# Minibinder mutations against a Lactobacillaceae guanylate kinase

The target is guanylate kinase from Lactobacillaceae, an enzyme that transfers phosphate from ATP to GMP. The site is a largely helical surface bordered by loops, with hydrophobic side chains set among charged ones.

Target sequence: MVEKQLLVITGATGSGKTTVSHWLTEMYQIPQVVTHTTRPKRHNEVDGVDYYFETESSLAQKHLIESVTYSGYHYGSSHEALELAWAKSPLISLVVDTKGAQTYLETFGKQVTVLFLTVSEATALISRLEKRNDSPEAIQKRLASAEFKRDLMVSGPLHDQAQIIVNDDWQETQKTLTTIIEQLRQ

Starting binder, 63 residues: MTEEDRELDALEELIALAKRNGGASMRDAAEIAKRHGLTENQAHTIHQAVEMLQEIAPELFSR

The two are predicted to dock like this:
């Protein structure tokens, strides 16, 4: 009996979450869960493909698992969207932020595998820029903020439960992903 | 000049380029890295760093 499984992809912006998600679909036919947003659709976007584009009212009718407000718009994932993706394949993928990934671990337990993408060399380079005496003061002030540092680092329950993937080399990341997918489909 | 100093110089140059042009490509990063005697992997690292900064600290890229 094949159990429903969810591969949750998270990590800092620029870590390659979308690249990994697309690669999983192209190479392994793993459907991406379509998430919801109240942001207006752009002309090159397709409702039900890029997002489910919602109003405040229609979003309130969804059974959201997690949600976040970003740049004045709401984003979230729903039970309804998970079931639509699982109708296509027993293994599906979802891109969420780190807080959303924690919620998925708590809600679904062993059905969820969390991949935390990090870019260890880029993160280290940014940290060195912060400490550089001749760097512009604006850069140093922003990079020193607690919010910025929190966004770069895995922490809390994810530190102990996520599979950390260092995406410094895309070919090595592909090998790691292949191993993970093969293990999940056994 | 150390390799670390060259990496940081290249990063600052790519930030400045992204600010002027509203973005910077992997090709831009490769050209800058080459001028600083850096590898293709270092160019990739620098490009990733600018993408992260554009998302997390967009005010660094406003005119």
């Amino acid at each position: 009996m094949v159990e429903k499984q969810l591969l949750v992809i998270t990590g800092a912006t620029g870590s390659g979450k979308t690249t990994v998600s697309h690669w999983l679909t192209e190479m392994y036919q793993i459907p991406q869960v379509v998430t919801h947003t109240t942001r207006p659709k752009r002309h090159n976007e397709v409702d039900g493909v890029d997002y489910y584009f919602e109003t405040e009212s229609s979003l309130a009718q969804k059974h959201l698992i997690e949600s976040v407000t970003y740049s004045g718009y709401h984003y979230g994932s729903s039970h309804e969207a998970l079931e639509l993706a699982w109708a296509k394949s027993p293994l599906i993928s979802l891109v969420v932020d780190t807080k959303g990934a924690q919620t998925y671990l708590e809600t679904f337990g062993k059905q969820v595998t969390v991949l935390f993408l990090t870019v260890s060399e880029a993160t280290a380079l940014i940290s060195r820029l912060e400490k550089r005496n001749d760097s512009p003061e604006a850069i140093q002030k922003r990079l020193a903020s607690a919010e910025f540092k929190r966004d770069l680092m895995v922490s809390g329950p994810l530190h102990d439960q996520a599979q950390i993937i260092v995406n410094d080399d895309w070919q090595e990341t592909q090998k790691t992903l292949t191993t993970i997918i093969e293990q999940l489909r056994q | 000049m150390t390799e670390e100093d060259r990496e940081l110089d290249a990063l600052e140059e790519l930030i400045a380029l992204a600010k002027r042009n509203g973005g910077a490509s992997m090709r831009d990063a490769a050209e800058i890295a080459k001028r600083h005697g850096l590898t293709e992997n270092q160019a990739h690292t620098i490009h990733q760093a600018v993408e992260m900064l554009q998302e997390i600290a967009p005010e660094l890229f406003s005119r």

At the outset, the binder's first helix lies against the target's Leu125, Arg128, Leu129 and Arg132. Its third helix reaches target residues including Thr13, Val119, Ile126 and Phe148, and the loop that follows meets the target's Ile139 and Arg142.

All structures and binding outcomes here come from computation, not measurement. Each variant is made from the incumbent, the best design up to that point, and compared with it. Mutations always refer to the binder.

## Glutamine in place of Asp5, lysine in place of Ile56

With glutamine in place of Asp5 and lysine in place of Ile56, predicted affinity is about the same. In the first helix, residue 5 gives up a backbone hydrogen bond to the target's Arg132 and only grazes it. At the end of the third helix, lysine keeps isoleucine's contacts with the target's Arg142 and Phe148 and also packs against Asp151, though without a salt bridge. Neither mutation is kept.

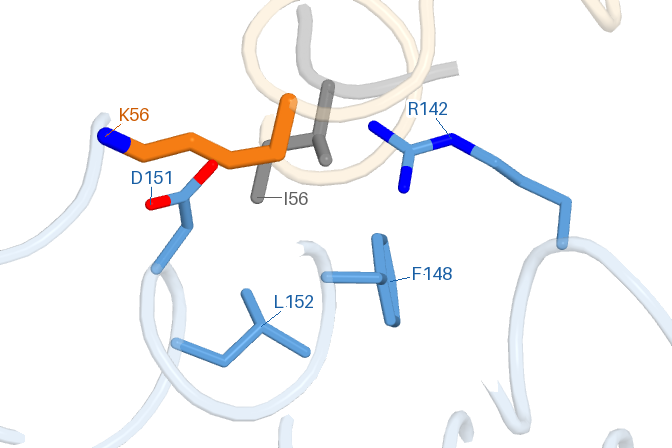
Lysine (orange) in place of Ile56 (gray), with the target's Arg142, Phe148 and Asp151 in blue. Each close-up shows one of several predicted models, with close polar atoms joined by dashes; the text goes by what most predictions agree on, which may be fewer bonds.

## Tryptophan in place of Ile56

Tryptophan in place of Ile56 leaves computed binding essentially level. The larger ring keeps the target's Phe148 and reaches Glu147, but backbone hydrogen bonds disappear from residue 56 to the target's Arg142 and from binder Asp5 to Arg132. Gains and losses may cancel, and the starting design stays.

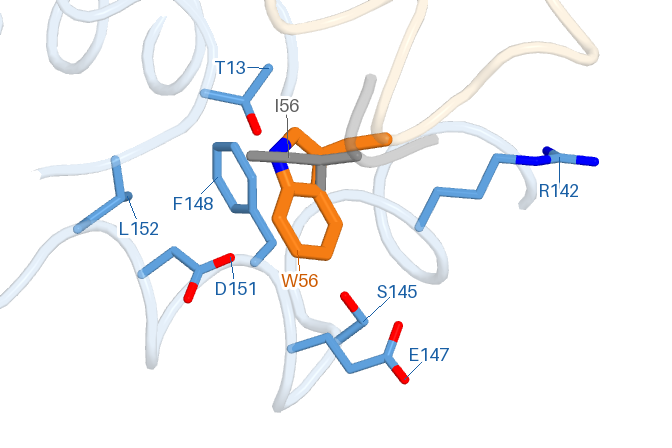
Tryptophan in place of Ile56, near the target's Arg142, Glu147 and Phe148.

## Asparagine in place of Glu59

The predicted effect of asparagine in place of Glu59 is negligible. This loop glutamate packs against the target's Arg142 and forms a salt bridge with it, whereas the shorter, neutral asparagine hardly reaches it. Binder Ile56 also loses its hydrogen bond to that arginine. The salt bridge therefore seems dispensable here, but the mutation is not adopted.

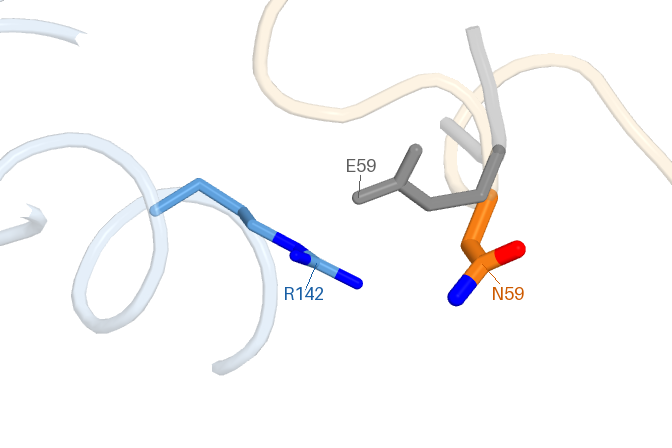
Asparagine in place of Glu59, beside the target's Arg142.

## Glutamine in place of Glu7, isoleucine in place of Met52

Combining glutamine in place of Glu7 with isoleucine in place of Met52 is predicted to improve binding. Residue 7 still packs on the target's Leu125 but loses its salt bridge to Arg128. In the third helix, methionine touches the target's Gly14, Val119, Ile126 and Leu152, while isoleucine touches only Ile126. These thinner contacts do not explain the gain, although a stiffer side chain may cost less to hold in position. The pair enters the incumbent, with neither mutation tested alone.

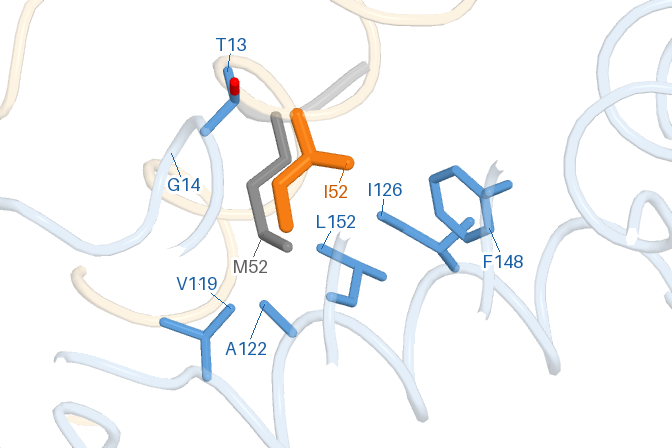
Isoleucine in place of Met52, among the target's Gly14, Val119, Ile126 and Leu152.

## Leucine in place of His44, tryptophan in place of Ile56

Computed binding goes up with leucine in place of His44 and tryptophan in place of Ile56. In the third helix, histidine has no stable contact, and leucine just brushes the target's Asn167, Asp168 and Trp170. Tryptophan retains the backbone hydrogen bond to the target's Arg142 and spreads from Phe148 onto Glu147 and Asp151. Binder Glu51 gains the target's Gly14, while binder Gln7 leaves Leu125.

The broader packing may help, but tryptophan alone makes no difference in the starting design, so the credit cannot be assigned. Both mutations carry forward.

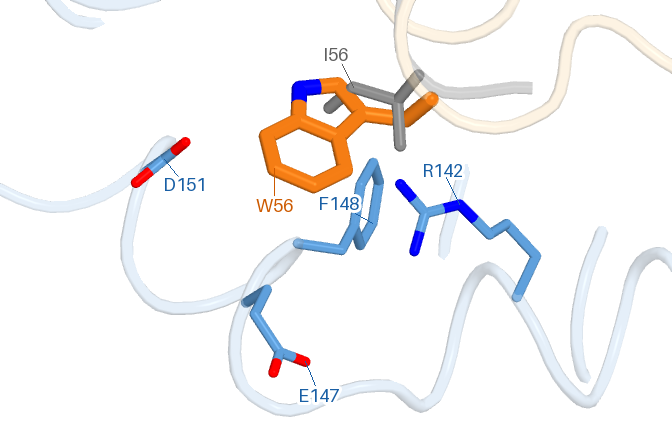
Tryptophan in place of Ile56, with the target's Arg142, Glu147, Phe148 and Asp151.

## Aspartate in place of Trp56

Aspartate in place of Trp56 is predicted to impair binding. It still touches the target's Phe148, but loses the packing on Glu147 and Asp151 and the hydrogen bond to Arg142. Its carboxylate also sits close to that of Asp151. Lost surface and charge repulsion are both plausible causes, and tryptophan stays.

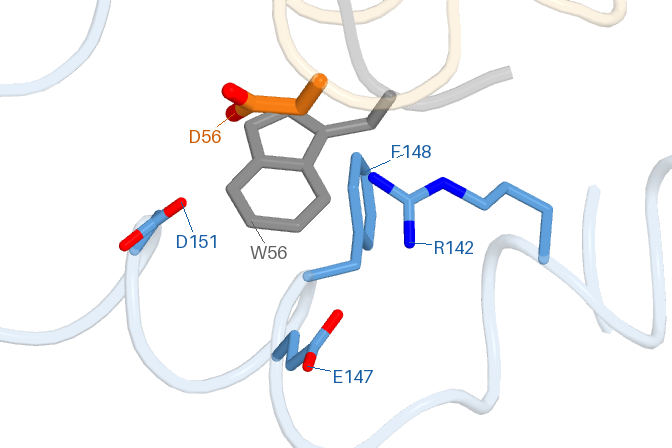
Aspartate in place of Trp56, near the target's Phe148 and Asp151.

## Glutamate in place of Asn41, aspartate in place of Trp56

Predicted affinity is much lower with glutamate in place of Asn41 and aspartate in place of Trp56. In the third helix, Asn41 packs against and hydrogen bonds to the target's Asp169, whereas glutamate finds no lasting partner. Asp56 again lies near the target's Asp151, and binder Gln48 loses its hydrogen bond to Asn167, although the first helix gains some contacts. The drop exceeds that for Asp56 alone, suggesting that Glu41 adds its own cost. Both are discarded.

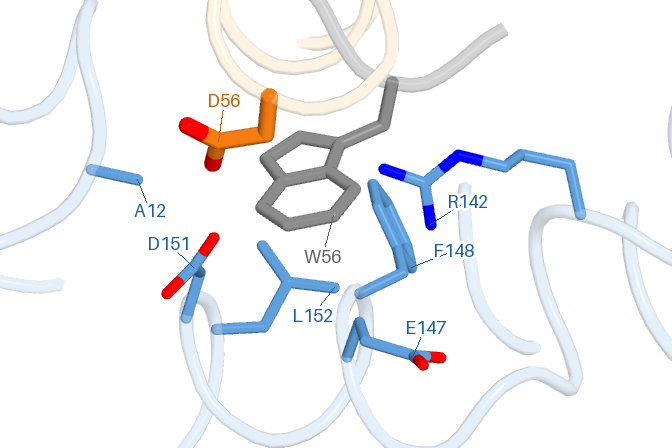
Aspartate in place of Trp56, with the target's Arg142, Phe148 and Asp151.

## Glutamate in place of Asp9 and of Ser62

Glutamate in place of both Asp9 and Ser62 is predicted to boost binding. Residue 9, in the first helix, loses its salt bridge to the target's Arg132, and residue 62, in the terminal loop, has no steady partner before or after. Binder Glu59 gains the target's Ile139, but binder Glu4 loses a salt bridge to Arg128 and binder Ala57 leaves Arg142. The contacts offer no clear explanation. This variant becomes the incumbent.

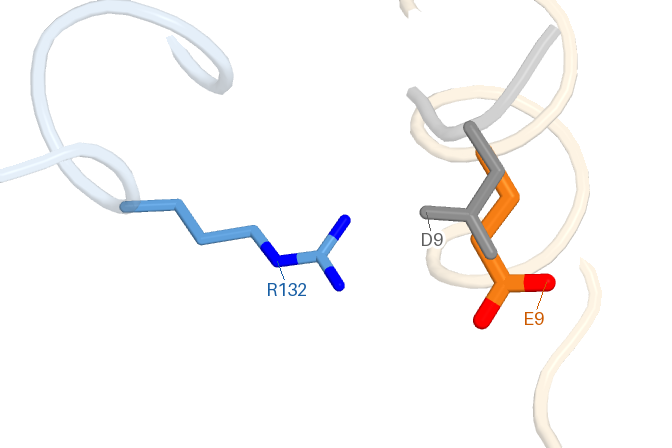
Glutamate in place of Asp9, with the target's Arg132.

## Glutamate in place of Asn41, glycine in place of Ala49

With glutamate in place of Asn41 and glycine in place of Ala49, computed binding goes down sharply. Glutamate trades the hydrogen bond to the target's Asp169 for a close approach of like charges. Glycine removes the methyl group that packs on the target's Ile126, leaving only faint contact there and with Ala122, and it may also loosen the third helix. Either could be responsible, and neither is kept.

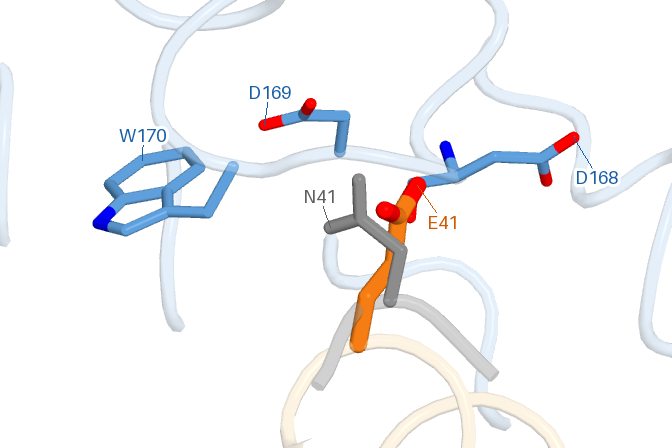
Glutamate in place of Asn41, beside the target's Asp168, Asp169 and Trp170.

## Glycine in place of Gln7, phenylalanine in place of Ala49

Glycine in place of Gln7 together with phenylalanine in place of Ala49 has a strongly negative predicted effect. In the incumbent, Gln7 hydrogen bonds to the target's Arg128 and Ala49 rests on Ile126. The variant cannot be placed reliably on the target, so its contacts are unknown. A ring may not fit where a methyl group sits, and glycine may weaken the first helix. The incumbent stands.

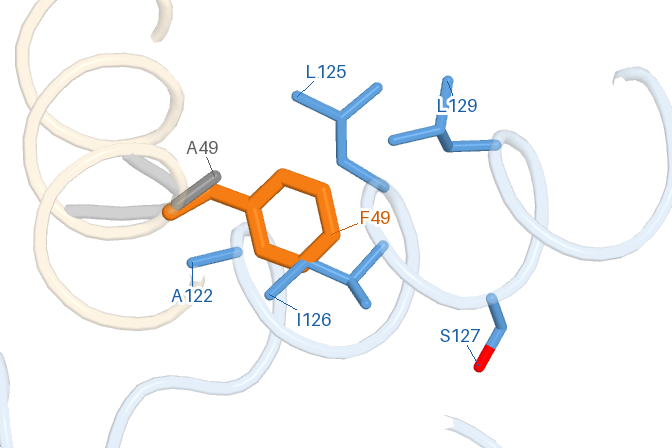
Phenylalanine in place of Ala49, overlaid on the incumbent's pose near the target's Ala122, Leu125 and Ile126.

## Phenylalanine in place of Glu51, aspartate in place of Glu55

Phenylalanine in place of Glu51 plus aspartate in place of Glu55 is predicted to diminish binding greatly. Both lie in the third helix, facing a target loop. Residue 51 keeps the target's Gly14 and adds Thr13, while residue 55 stays on Thr13. Binder Glu4 and Glu59 lose their packing on the target's Arg128 and Ile139, respectively. The local contacts hardly account for such a fall, though aspartate is a poorer helix former than glutamate. The pair is dropped.

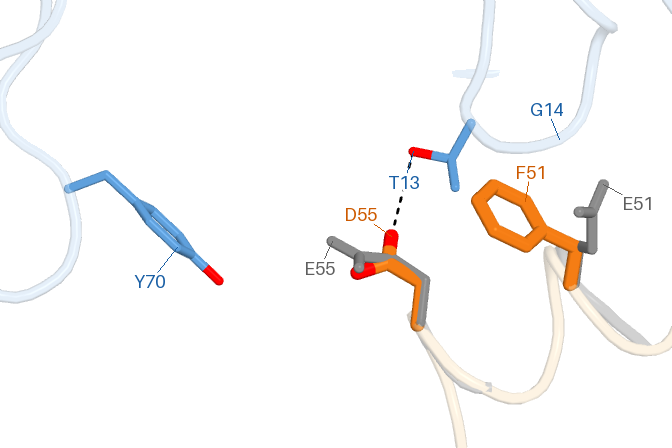
Phenylalanine in place of Glu51 and aspartate in place of Glu55, by the target's Thr13, Gly14 and Tyr70.

## Aspartate in place of Trp56, with Glu9 and Glu62 present

On this incumbent, predicted affinity is lower with aspartate in place of Trp56. Aspartate keeps the target's Phe148 and gains a backbone hydrogen bond to Arg142, but gives up Glu147 and Asp151. Binder Leu53 also loses the target's Leu143, and binder Glu59 loses Ile139. No close like-charge pair appears at residue 56 this time, which points toward lost packing as the shared cause. Tryptophan is retained.

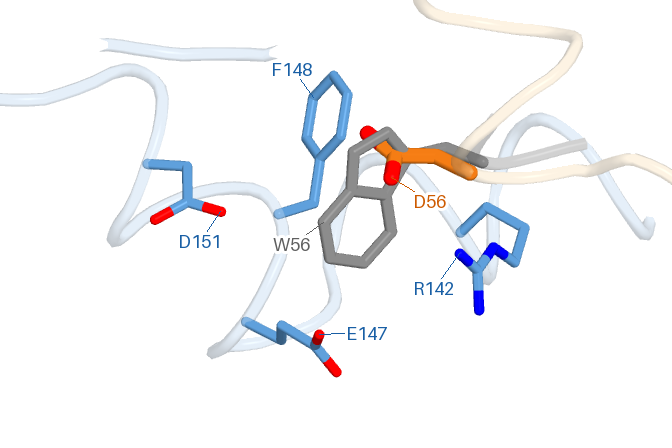
Aspartate in place of Trp56, facing the target's Arg142, Glu147, Phe148 and Asp151.

## Tryptophan in place of Ile52

Computed binding barely moves with tryptophan in place of Ile52. The ring keeps isoleucine's current partners, the target's Ile126 and Phe148, and adds Leu143. However, binder Leu53 loses Ile126 and Leu143, and binder Trp56 loses Phe148, while the terminal loop picks up the target's Pro136 and Ala138. The added bulk seems mainly to take over surface that its neighbors already cover. Isoleucine remains.

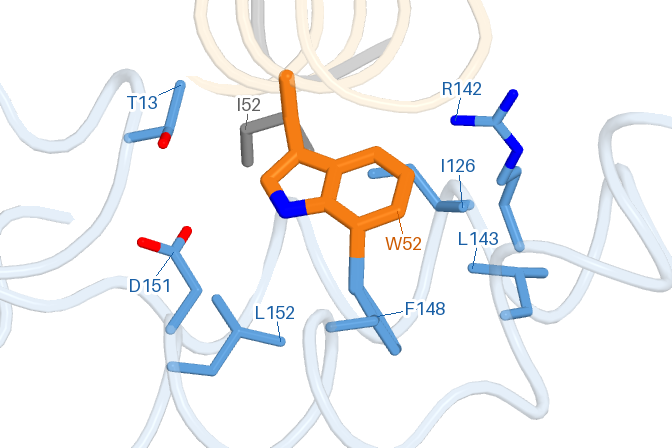
Tryptophan in place of Ile52, among the target's Ile126, Leu143 and Phe148.

## Phenylalanine in place of Glu9, leucine in place of Gln48

Predicted affinity is far lower with phenylalanine in place of Glu9 and leucine in place of Gln48. Glu9 has no stable target contact, but Gln48, in the third helix, packs on the target's Val119 and hydrogen bonds to the backbone of Asn167. Leucine's side chain cannot make that bond, which makes it a plausible culprit. The mutations are not separated, however, and no trustworthy pose emerges. Both are set aside.

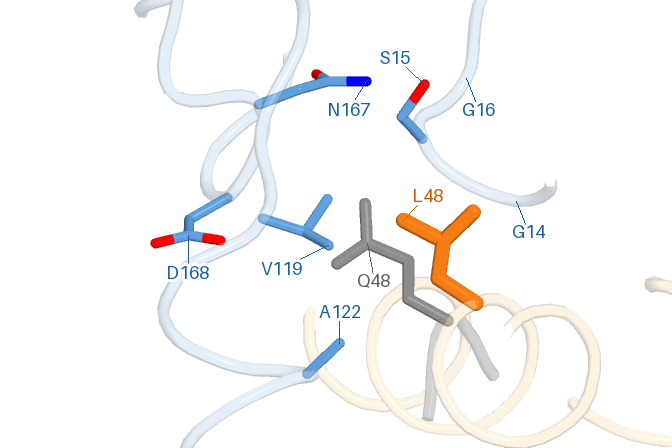
Leucine in place of Gln48, near the target's Val119 and Asn167.

## Lysine in place of Leu44, glycine in place of Trp56

The predicted effect is negative for lysine in place of Leu44 with glycine in place of Trp56. Lysine loses leucine's light touch on the target's loop from Asn167 to Asp169 and on Trp170. Glycine forfeits all packing on the target's Glu147, Phe148 and Asp151, making only a backbone hydrogen bond to Arg142. Binder Asn41 also lets go of Asp169. New contacts from binder Thr45, Leu53 and Glu59 apparently fail to compensate, and the incumbent is unchanged.

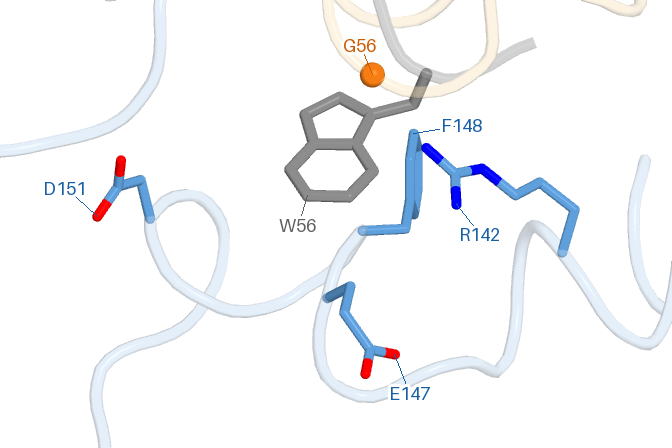
Glycine in place of Trp56, with the target's Arg142, Glu147, Phe148 and Asp151.

## Arginine in place of Glu55

Arginine in place of Glu55 makes computed binding go up. Both side chains pack on the target's Thr13, and arginine forms no new salt bridge. Binder Thr45 gains the target's Leu125 and binder Ala57 gains Ile139, while binder Leu53 loses Leu143 and binder Glu59 loses Ile139. The gain belongs to this one mutation, though its cause is uncertain: positive charge may suit the site's acidic residues, or the binder may settle differently. Arginine is kept.

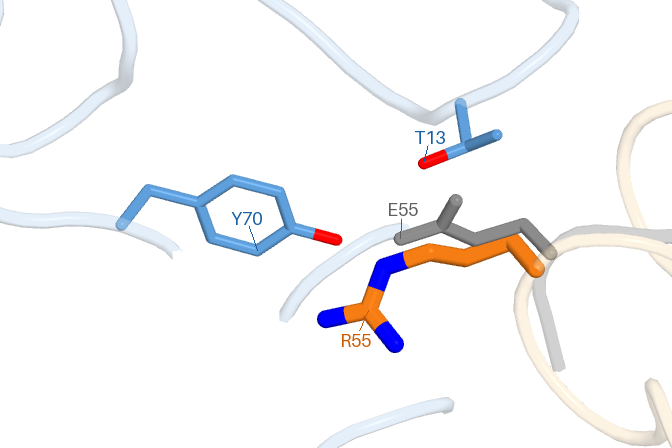
Arginine in place of Glu55, next to the target's Thr13 and Tyr70.

## The resulting design

The Arg55 variant is the best overall, with much higher predicted affinity than the start and a confidently modelled interface. It differs from the start by Gln7, Glu9, Leu44, Ile52, Arg55, Trp56 and Glu62.

Final sequence: MTEEDRQLEALEELIALAKRNGGASMRDAAEIAKRHGLTENQALTIHQAVEILQRWAPELFER

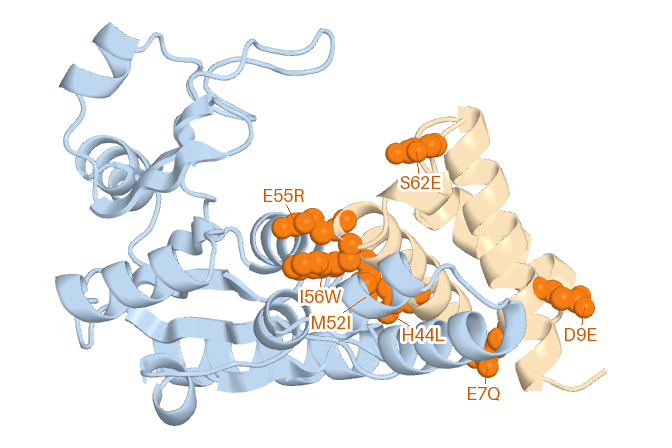
The final complex, with the target in pale blue, the binder in pale orange and the mutated side chains as orange spheres.

## What this target wants from a binder

The predictions favor a hydrophobic center, with binder Leu8 and Leu11 on the target's Leu125 and Leu129, and binder Ala49, Ile52 and Leu53 around Ile126. The two leucines of the first helix and Leu53 are never mutated, so their role is inferred from contacts. Position 52 accepts isoleucine or tryptophan. Alanine looks safest at 49, although its replacements appear only alongside other mutations.

Position 56 is best given a sizeable side chain that packs around the target's Phe148, with tryptophan preferred to aspartate. At 55, arginine is favored over glutamate. Neutral amides appear to suit 41 and 48, where they hydrogen bond to the target's Asp169 and the backbone of Asn167. Binder Glu12 and Glu59 end up paired with the target's Arg132 and Arg142, but the salt bridges from binder positions 7, 9 and 59 can each be lost in a variant whose predicted affinity holds or rises.

The predictions argue against acidic residues at 41 and 56, which face target aspartates. More tentatively, because the evidence comes from paired mutations, they also disfavor glycine in the contact helices, bulk at 49, leucine at 48, and Phe51 combined with Asp55.